The target was an SMI1/KNR4 family protein from Sandarakinorhabdus limnophila.

Target sequence: MAESELESTEGRLETRLPAEYREAVLQFGLPRPTSALLEAIVDQELRLRDVSDFLSPSEIVSVTEDWRELVLPEQFVAFATDCMGNLFCFPKNSEASDELPVYYFNHDSGAVDKIASTSSQWIDEFCSVTPN

Starting nanobody, numbered sequentially like the target: EVQLVESGGGLVQPGGSLRLSCAASGRTGAILYIGWFRQAPGQEREFVALIRWIGSGTDYSDSAKGRFTISRDNAKNTVYLQMNSLKPEDTGVYFCAARSAGRSEFDYWGQGTQVTVSS

Backbone model:
């Protein structure tokens, strides 16, 4: 994933992704959601959601724009999904920011839950899960 | 709106193989799943296989397990169904279908491609 692709995504959606998320994606990659990782989340009764995939820059655009025409409120930008098709989102943000809260959008009910106060909190919790 | 176009059907002998393709276009970012269904004359449509549009995850009917493989080429917005060890019972029209966000059922369907398995 190249920085220019993320910049194009941000320009298209008129938003800024949080700096820690950008760094994680560009430099290190986020941990892959393996079945062992997901089993550890369930076994340890963690409050994390079952992230199944992180969206590519083009998927961030297409999912966010296409879902906004159906069910997703305009203030959200999708960045990941779970195995049920629900979305992990940042709020739309016009200012450069190191941190944004993380929301979980349920496409069946329309419910929006804040699942982390900051993107770094969410990333740290996700990365700290130890597969069995 | 999503458009789905199937291709790759044809006549094949028992034990043979075919690969079906389903090309998706339009608002494909709203798709959750792409699936294959089939219908023999006088029969109801039956589920064959499905795949998540983003990420990994597949499911198969009992009759498809071990013989059919569903896959996706992200660059081409295309889903494939590799059908091996074909039997006369696999004969029918194969439909590609998509389930969109916020829907409880598959809401977009292709026109279908004929598969005929006979000697």

Every structure here was computed, and every effect on binding was judged from a model's assessment of the interface, not measured.

## Positions 33 and 101

Let's begin with Tyr33→Val in the nanobody's CDR1 and Ala101→Ile in CDR3. Tyr33 had only grazed the target's Cys83 and Met84, while Ala101 rested against its Trp67.

This variant ranked far worse, and the starting design remained our template. No reliable binding mode emerged. Isoleucine may have been too bulky, or the tyrosine may have supported the binder's loops, but the pairing hid which mattered.

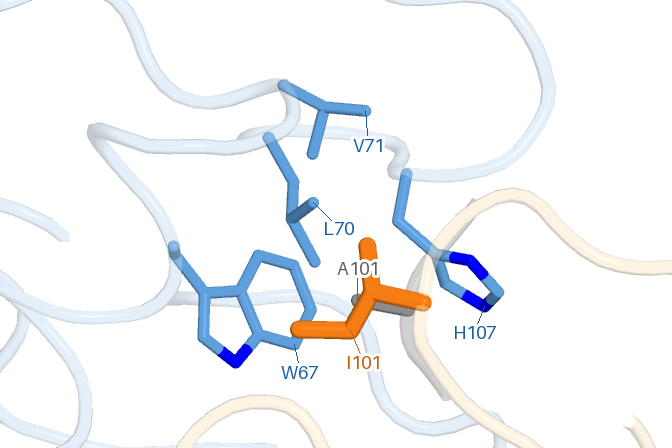
Ala101→Ile, laid onto the template's pose near target Trp67, Leu70, Val71 and His107, with the old side chain gray, the new one orange and the target blue. Only one of the repeated predictions is pictured each time, with dashes for its possible hydrogen bonds; a bond that most other predictions lack is treated as absent in the text.

## Position 52

Next came Arg52→Tyr in CDR2. The arginine had formed a salt bridge with the target's Asp53, hydrogen-bonded to Ser52 and the Asp82 backbone, and leaned on Cys83.

The modelled interface improved, making this the template. Tyr52 gave up that polar network and lay against the target's Met84. Meanwhile, binder Ile54 moved from target Leu55 and Glu59 to Val63, Trp67 and Thr81. An aromatic ring suits methionine's flexible, nonpolar side chain, and that fit, with the neighbor's repacking, probably outweighed the lost bonds.

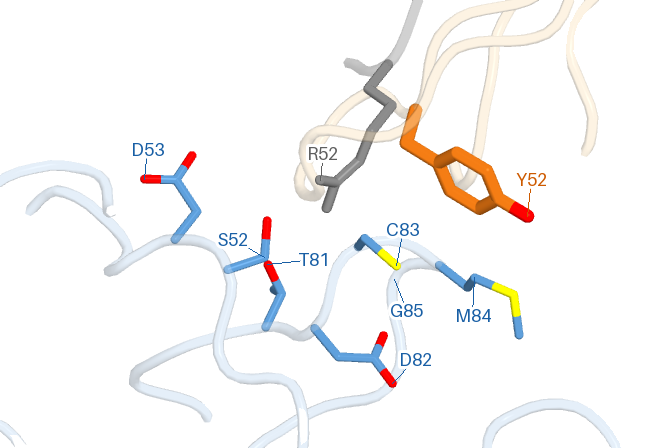
Arg52→Tyr beside target Ser52, Asp53, Asp82, Cys83 and Met84.

## Positions 27, 54 and 100

Here each CDR changed: Arg27→Lys, Ile54→His and Ser100→Leu. Arg27 had made salt bridges to Asp66 and Glu69 on the target's helix, Ile54 had touched Val63, Trp67 and Thr81, and Ser100 had no lasting partner.

The variant was predicted to bind better, so all three were carried forward. Lys27 kept the bridge to target Glu69, His54 spanned Leu55, Glu59, Val63 and Thr81, and Leu100 reached Leu70. A hydrogen bond from binder Asn74 to target Glu59 disappeared. The new leucine pairing and histidine's fit to a partly polar patch were both plausible contributors.

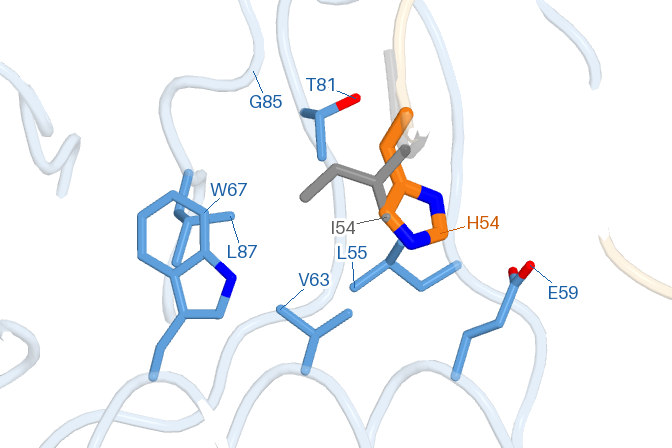
Ile54→His among target Leu55, Glu59, Val63, Trp67 and Thr81.

## Positions 56 and 99

Now consider Ser56→Pro in CDR2 with Arg99→Tyr in CDR3. Ser56 had shared a backbone hydrogen bond with the target's Cys83, and Arg99 a salt bridge with its Asp108.

The modelled interface deteriorated sharply, and the template stood. Pro56 merely brushed target Ser52, and Tyr99 found no stable contact. Binder Gly57 also lost its backbone bond to Cys83, and binder Arg72 its bridge to Asp53. Proline lacks an amide hydrogen and restricts the backbone, so it may have distorted CDR2, though its effect was not isolated.

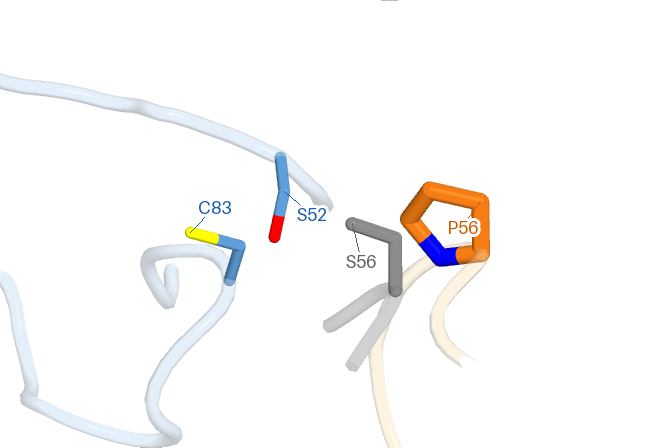
Ser56→Pro near target Ser52 and Cys83.

## Position 32

Leu32→Glu came on its own. This CDR1 leucine had nestled against the target's Trp67, Gly85 and His107.

The variant underperformed badly in silico and was dropped. The model could no longer place the nanobody with confidence. The likely lesson was that this spot needed a nonpolar side chain, since glutamate would be costly to bury beside a tryptophan, especially on an acidic target.

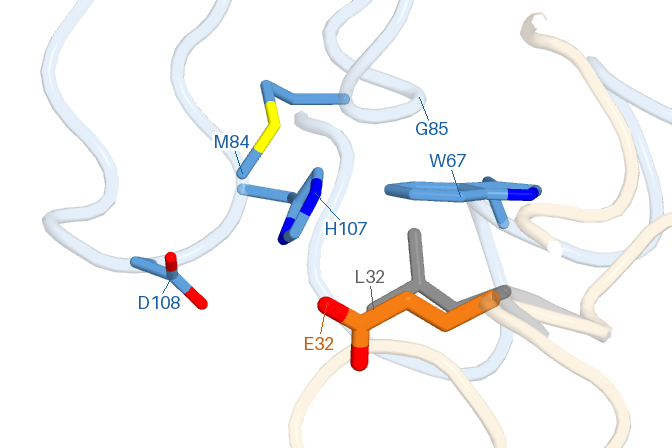
Leu32→Glu with target Trp67, Gly85, His107 and Asp108.

## Positions 29, 52 and 56

We then had Gly29→Leu, Tyr52→Phe and Ser56→Asp. The backbone of Gly29, in CDR1, had hydrogen-bonded to the target's Asp66 and Trp67. Tyr52 had covered its Met84, and Ser56 had bonded to its Cys83 backbone.

Predicted binding was much worse, so we kept the template. With no dependable pose, we could only suspect crowding at position 29 or an unwelcome negative charge at 56.

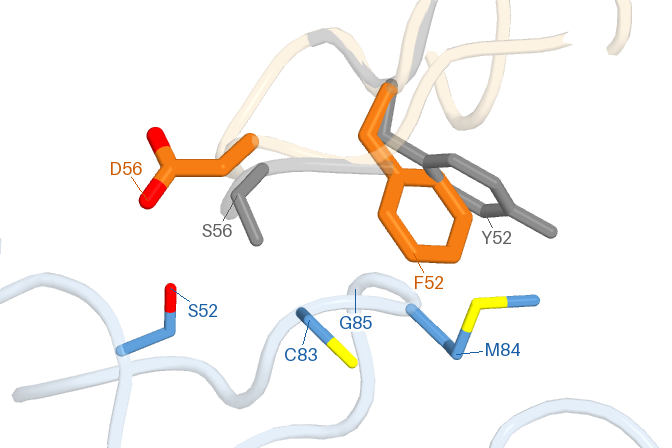
Tyr52→Phe and Ser56→Asp, overlaid on the template's pose near target Ser52, Cys83 and Met84.

## Positions 27, 29 and 32

Lys27→Thr, Gly29→Thr and Leu32→Ser all fell in CDR1. Lys27 had bridged to the target's Glu69, Gly29 had bonded to Asp66 and Trp67, and Leu32 had sat against Trp67, Gly85 and His107.

This combination ranked far below the template and went no further. Its docking was uncertain. Removing a positive charge and a nonpolar anchor together probably left the loop little hold on the target's helix.

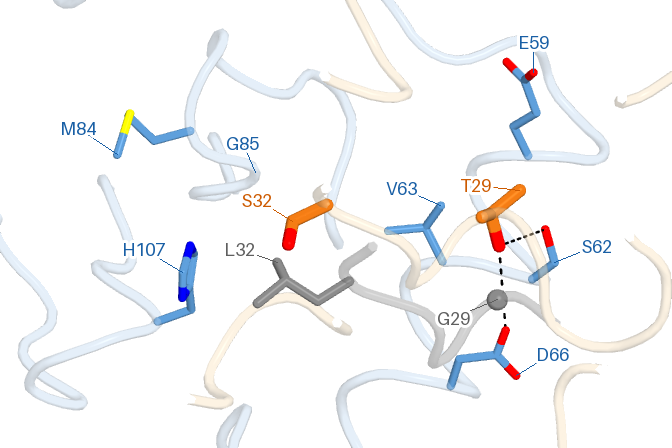
Gly29→Thr and Leu32→Ser near target Val63, Asp66, Gly85 and His107.

## Positions 56 and 101

Take Ser56→Gly together with Ala101→Pro. The serine had made its backbone bond to the target's Cys83, and the alanine had touched Trp67.

The pair outperformed the template in silico and replaced it. Pro101 contacted target Trp67, Leu70 and Val71, while Gly56 only skimmed Cys83. Binder Ala30 gained a backbone hydrogen bond to target Asp66. Binder Arg99 lost its bridge to Asp108, so that bridge was evidently dispensable. Proline's compact ring may have filled the hydrophobic patch and steadied CDR3, although the glycine could have helped too.

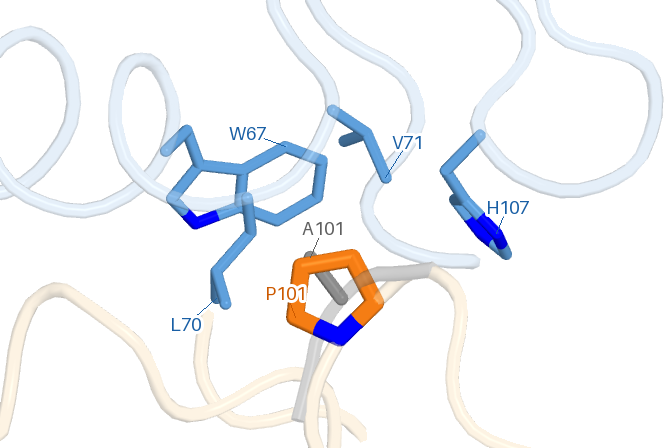
Ala101→Pro beside target Trp67, Leu70, Val71 and His107.

## Positions 32, 52 and 101

The next variant combined Leu32→Arg, Tyr52→Phe and Pro101→Ser. Leu32 and Pro101 had both contacted the target's Trp67, and Tyr52 its Met84.

It was predicted to bind far worse, leaving the template in place. No convincing complex formed in the model. Both nonpolar partners of the tryptophan had become polar, which seemed a likelier cause than the missing tyrosine hydroxyl.

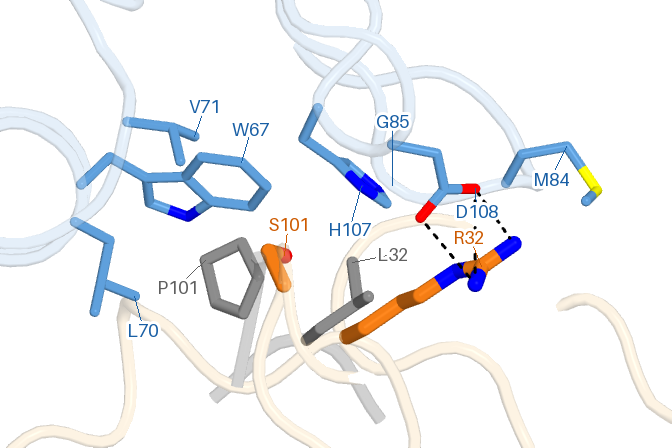
Pro101→Ser and Leu32→Arg around target Trp67, Leu70, Val71 and His107.

## Positions 27, 54 and 100 again

These changes were Lys27→Glu, His54→Ser and Leu100→Phe. Lys27 had paired with the target's Glu69, His54 had covered Leu55, Glu59, Val63 and Thr81, and Leu100 had met Leu70.

The ranking fell steeply, and none was kept. The binder's position became unclear. Glutamate would be expected to repel the acidic helix and serine to leave a gap, so we learned little about the phenylalanine itself.

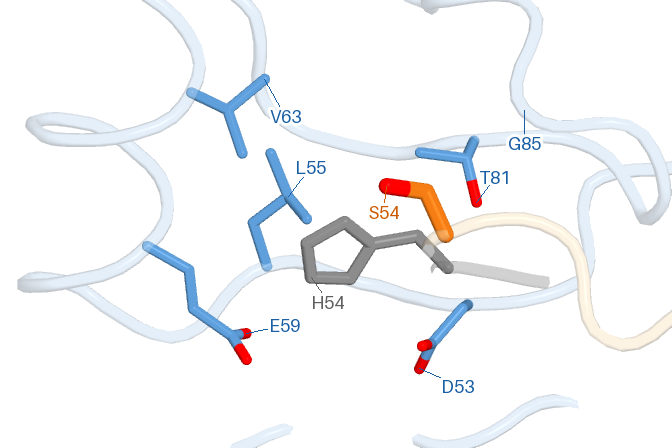
His54→Ser, superposed on the template's pose with target Leu55, Glu59, Val63 and Thr81.

## Position 52 again

What about Tyr52→Leu alone? The tyrosine's ring had rested on the target's Met84.

The variant ranked worse, so tyrosine stayed. Leu52 actually touched target Cys83 and Gly85 as well as Met84, but binder Gly57 lost its backbone bond to Cys83. Being hydrophobic was apparently not enough. A flat ring may have held CDR2 in better register than a branched chain.

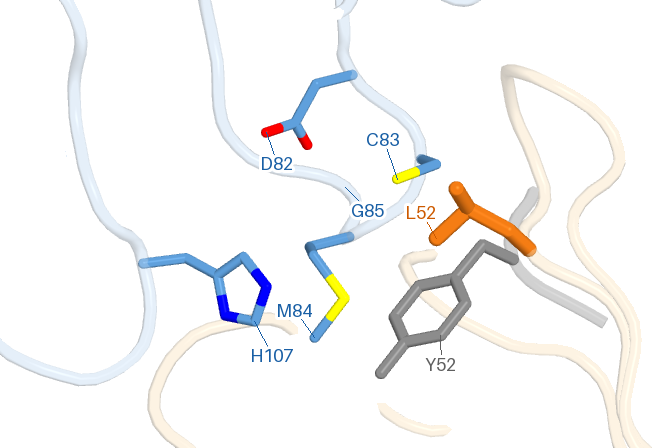
Tyr52→Leu near target Cys83, Met84 and Gly85.

## Positions 27, 29 and 57

Lys27→Ile and Gly29→Arg arrived with Gly57→Asp in CDR2. The lysine had bridged to the target's Glu69. Gly29 had used its backbone to bond to Asp66 and Trp67, and Gly57 had done likewise with Cys83.

In silico, the variant underperformed by a wide margin and was set aside. It had no trustworthy pose. The lost salt bridge, or new side chains where the backbone approached the target closely, could have been responsible.

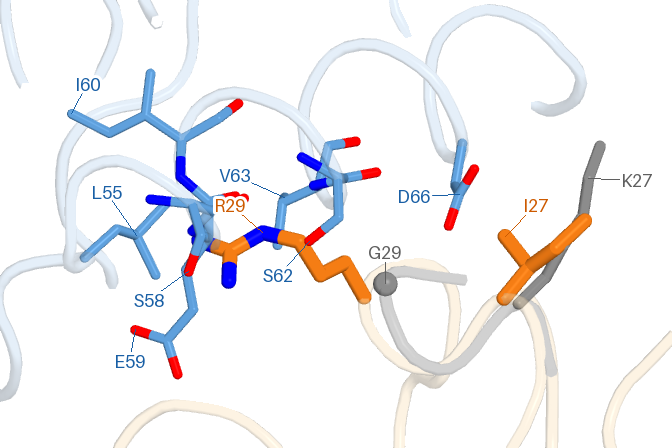
Gly29→Arg and Lys27→Ile, laid onto the template's pose beside target Glu59, Ser62, Val63 and Asp66.

## Positions 100, 101 and 102

Turning to CDR3, we had Leu100→Arg, Pro101→Asp and Gly102→Asp. Leu100 had touched the target's Leu70, Pro101 had touched Trp67, Leu70 and Val71, and Gly102 lay at the fringe of Val71 and His107.

The modelled interface deteriorated greatly, and the template was retained. Arg100 and Asp101 scarcely reached target Leu70, and Asp102 had no steady partner. Binder Ala30 traded its bond to Asp66 for contact with Trp67, while binder His54 left Leu55 and Glu59. Charged residues probably could not cover this nonpolar stretch of helix.

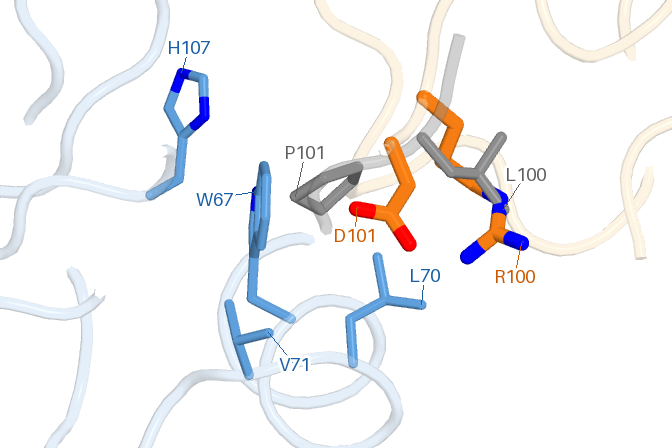
Pro101→Asp and Leu100→Arg facing target Trp67, Leu70 and Val71.

## Position 57

Gly57→Thr was a single change in CDR2. The glycine had shared a backbone hydrogen bond with the target's Cys83.

The ranking was essentially unchanged, and the template kept its glycine. Thr57 still hydrogen-bonded to the Cys83 backbone, suggesting that a small polar residue could do the same job.

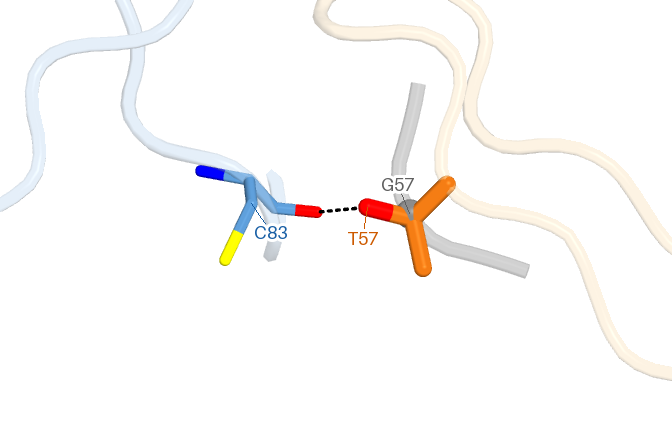
Gly57→Thr next to target Cys83.

## Positions 52 and 54

Tyr52→Arg and His54→Ile restored two starting residues. Tyr52 had lain on the target's Met84, and His54 across Leu55, Glu59, Val63 and Thr81.

This variant was predicted to bind worse and was not adopted. Arg52 rebuilt its polar network, including the bridge to target Asp53, and Ile54 touched Asp53, Leu55, Glu59 and Thr81. However, binder Ala30 and Gly57 lost their backbone bonds to Asp66 and Cys83. Again, the arginine's bonds seemed a poor exchange for the fit around tyrosine.

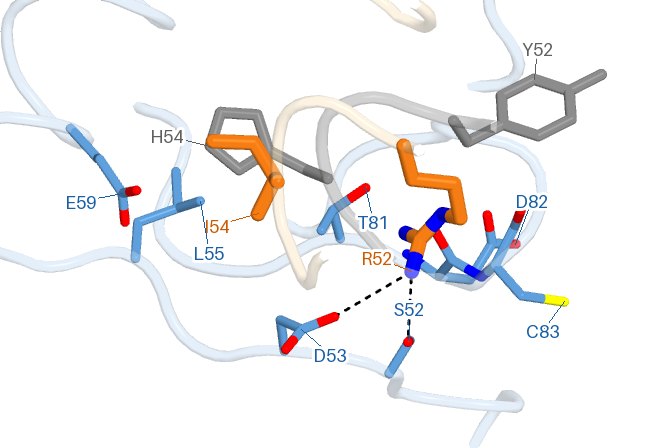
His54→Ile and Tyr52→Arg with target Ser52, Asp53, Leu55, Glu59 and Cys83.

## Positions 29, 52 and 56 again

Then came Gly29→Arg, Tyr52→Arg and Gly56→Ser. Gly29 had bonded to the target's Asp66 and Trp67, Tyr52 had met Met84, and Gly56 had lightly touched Cys83.

The template ranked far better than this variant and stayed. No pose was predicted with confidence. Since the starting design had docked with both Arg52 and Ser56, suspicion fell mainly on the bulky Arg29.

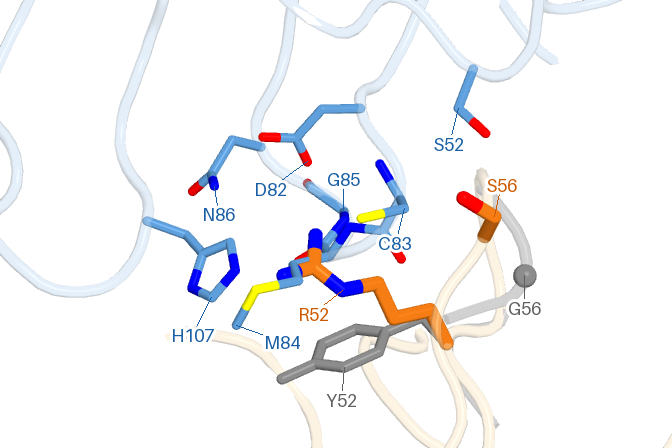
Tyr52→Arg and Gly56→Ser, overlaid on the template's pose near target Ser52, Asp82, Cys83 and Met84.

## Positions 29, 52 and 54

Consider Gly29→Thr, Tyr52→Phe and His54→Thr. Gly29 had held the target's Asp66 and Trp67, Tyr52 its Met84, and His54 the patch around Val63 and Thr81.

The variant ranked much worse and was discarded. The nanobody shifted, with Thr29 touching target Ser62 and Val63 while bonding to Asp66 and Trp67. Phe52 stayed on Met84, but Thr54 hardly reached Thr81 and Gly85. Binder Ala30 lost its bond to Asp66, and binder Leu32 its contact with Gly85. Added bulk at 29 and reduced bulk at 54 may have unseated the binder.

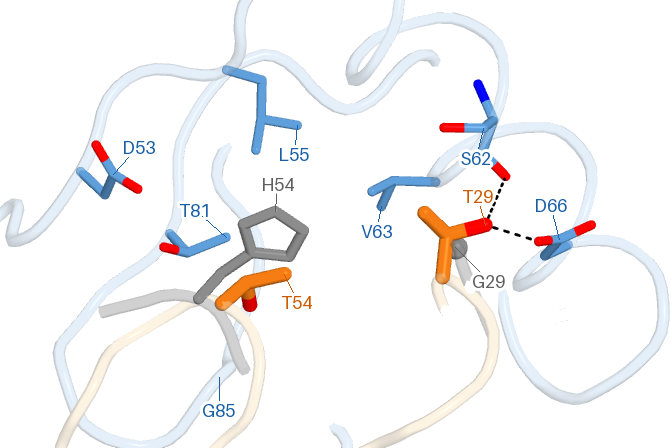
His54→Thr and Gly29→Thr near target Ser62, Val63, Asp66, Thr81 and Gly85.

## Positions 29 and 32

Gly29→Arg was paired with Leu32→Gln. Both original residues had engaged the target's Trp67, the glycine by a backbone hydrogen bond and the leucine by nonpolar contact.

Predicted binding dropped far below the template's, and neither change survived. The model found no reliable arrangement. Glutamine carries no charge, so polarity alone may have been costly at 32, but Arg29 clouded that reading.

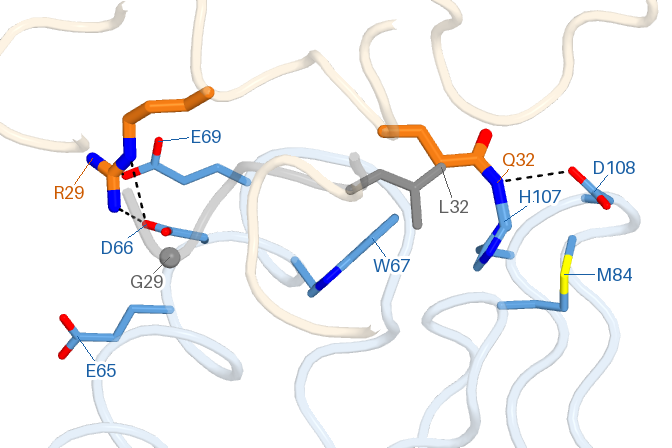
Leu32→Gln and Gly29→Arg beside target Asp66, Trp67, Glu69 and His107.

## What this target asks of a binder

The best design carried Arg27→Lys, Arg52→Tyr, Ile54→His, Ser56→Gly, Ser100→Leu and Ala101→Pro. It ranked far better than the start, with a confidently predicted interface.

Final sequence: EVQLVESGGGLVQPGGSLRLSCAASGKTGAILYIGWFRQAPGQEREFVALIYWHGGGTDYSDSAKGRFTISRDNAKNTVYLQMNSLKPEDTGVYFCAARLPGRSEFDYWGQGTQVTVSS

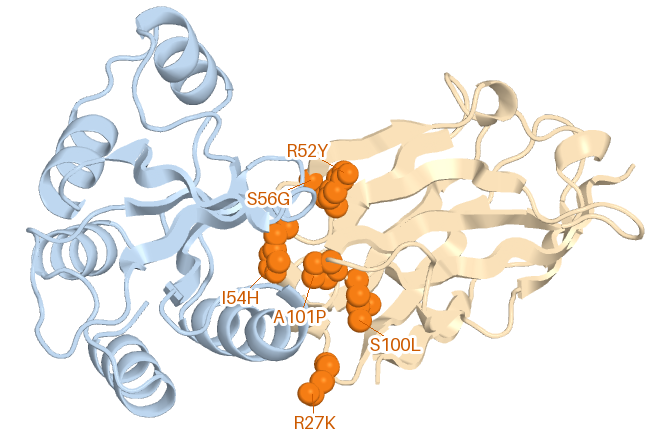
The final complex, with the target pale blue, the binder pale orange and side chains that differ from the start as orange spheres.

So what did the predictions favor? Along the target's helix, they favored nonpolar cover for Trp67, Leu70 and Val71, supplied by binder Leu32, Leu100 and Pro101. Binder Lys27 offered a positive charge to Glu69, while Gly29 and Ala30 brought their backbone up to Asp66. Every variant replacing Gly29 ranked far worse, though always with other changes present.

In CDR2, they favored tyrosine at 52 against target Met84, over arginine or leucine. The preferred design had histidine at 54 across target Leu55, Glu59, Val63 and Thr81. Small residues followed, with Gly55 bonding to target Ser52 and Thr81, and either glycine or threonine at 57 bonding to Cys83.

The clearest thing to avoid was a negative charge at binder position 32. Combined changes also argued against polar residues there, charges at 100 to 102, bulk at 29, small side chains at 54 and proline at 56. Overall, the predictions favored close nonpolar fit and backbone hydrogen bonds over extra salt bridges.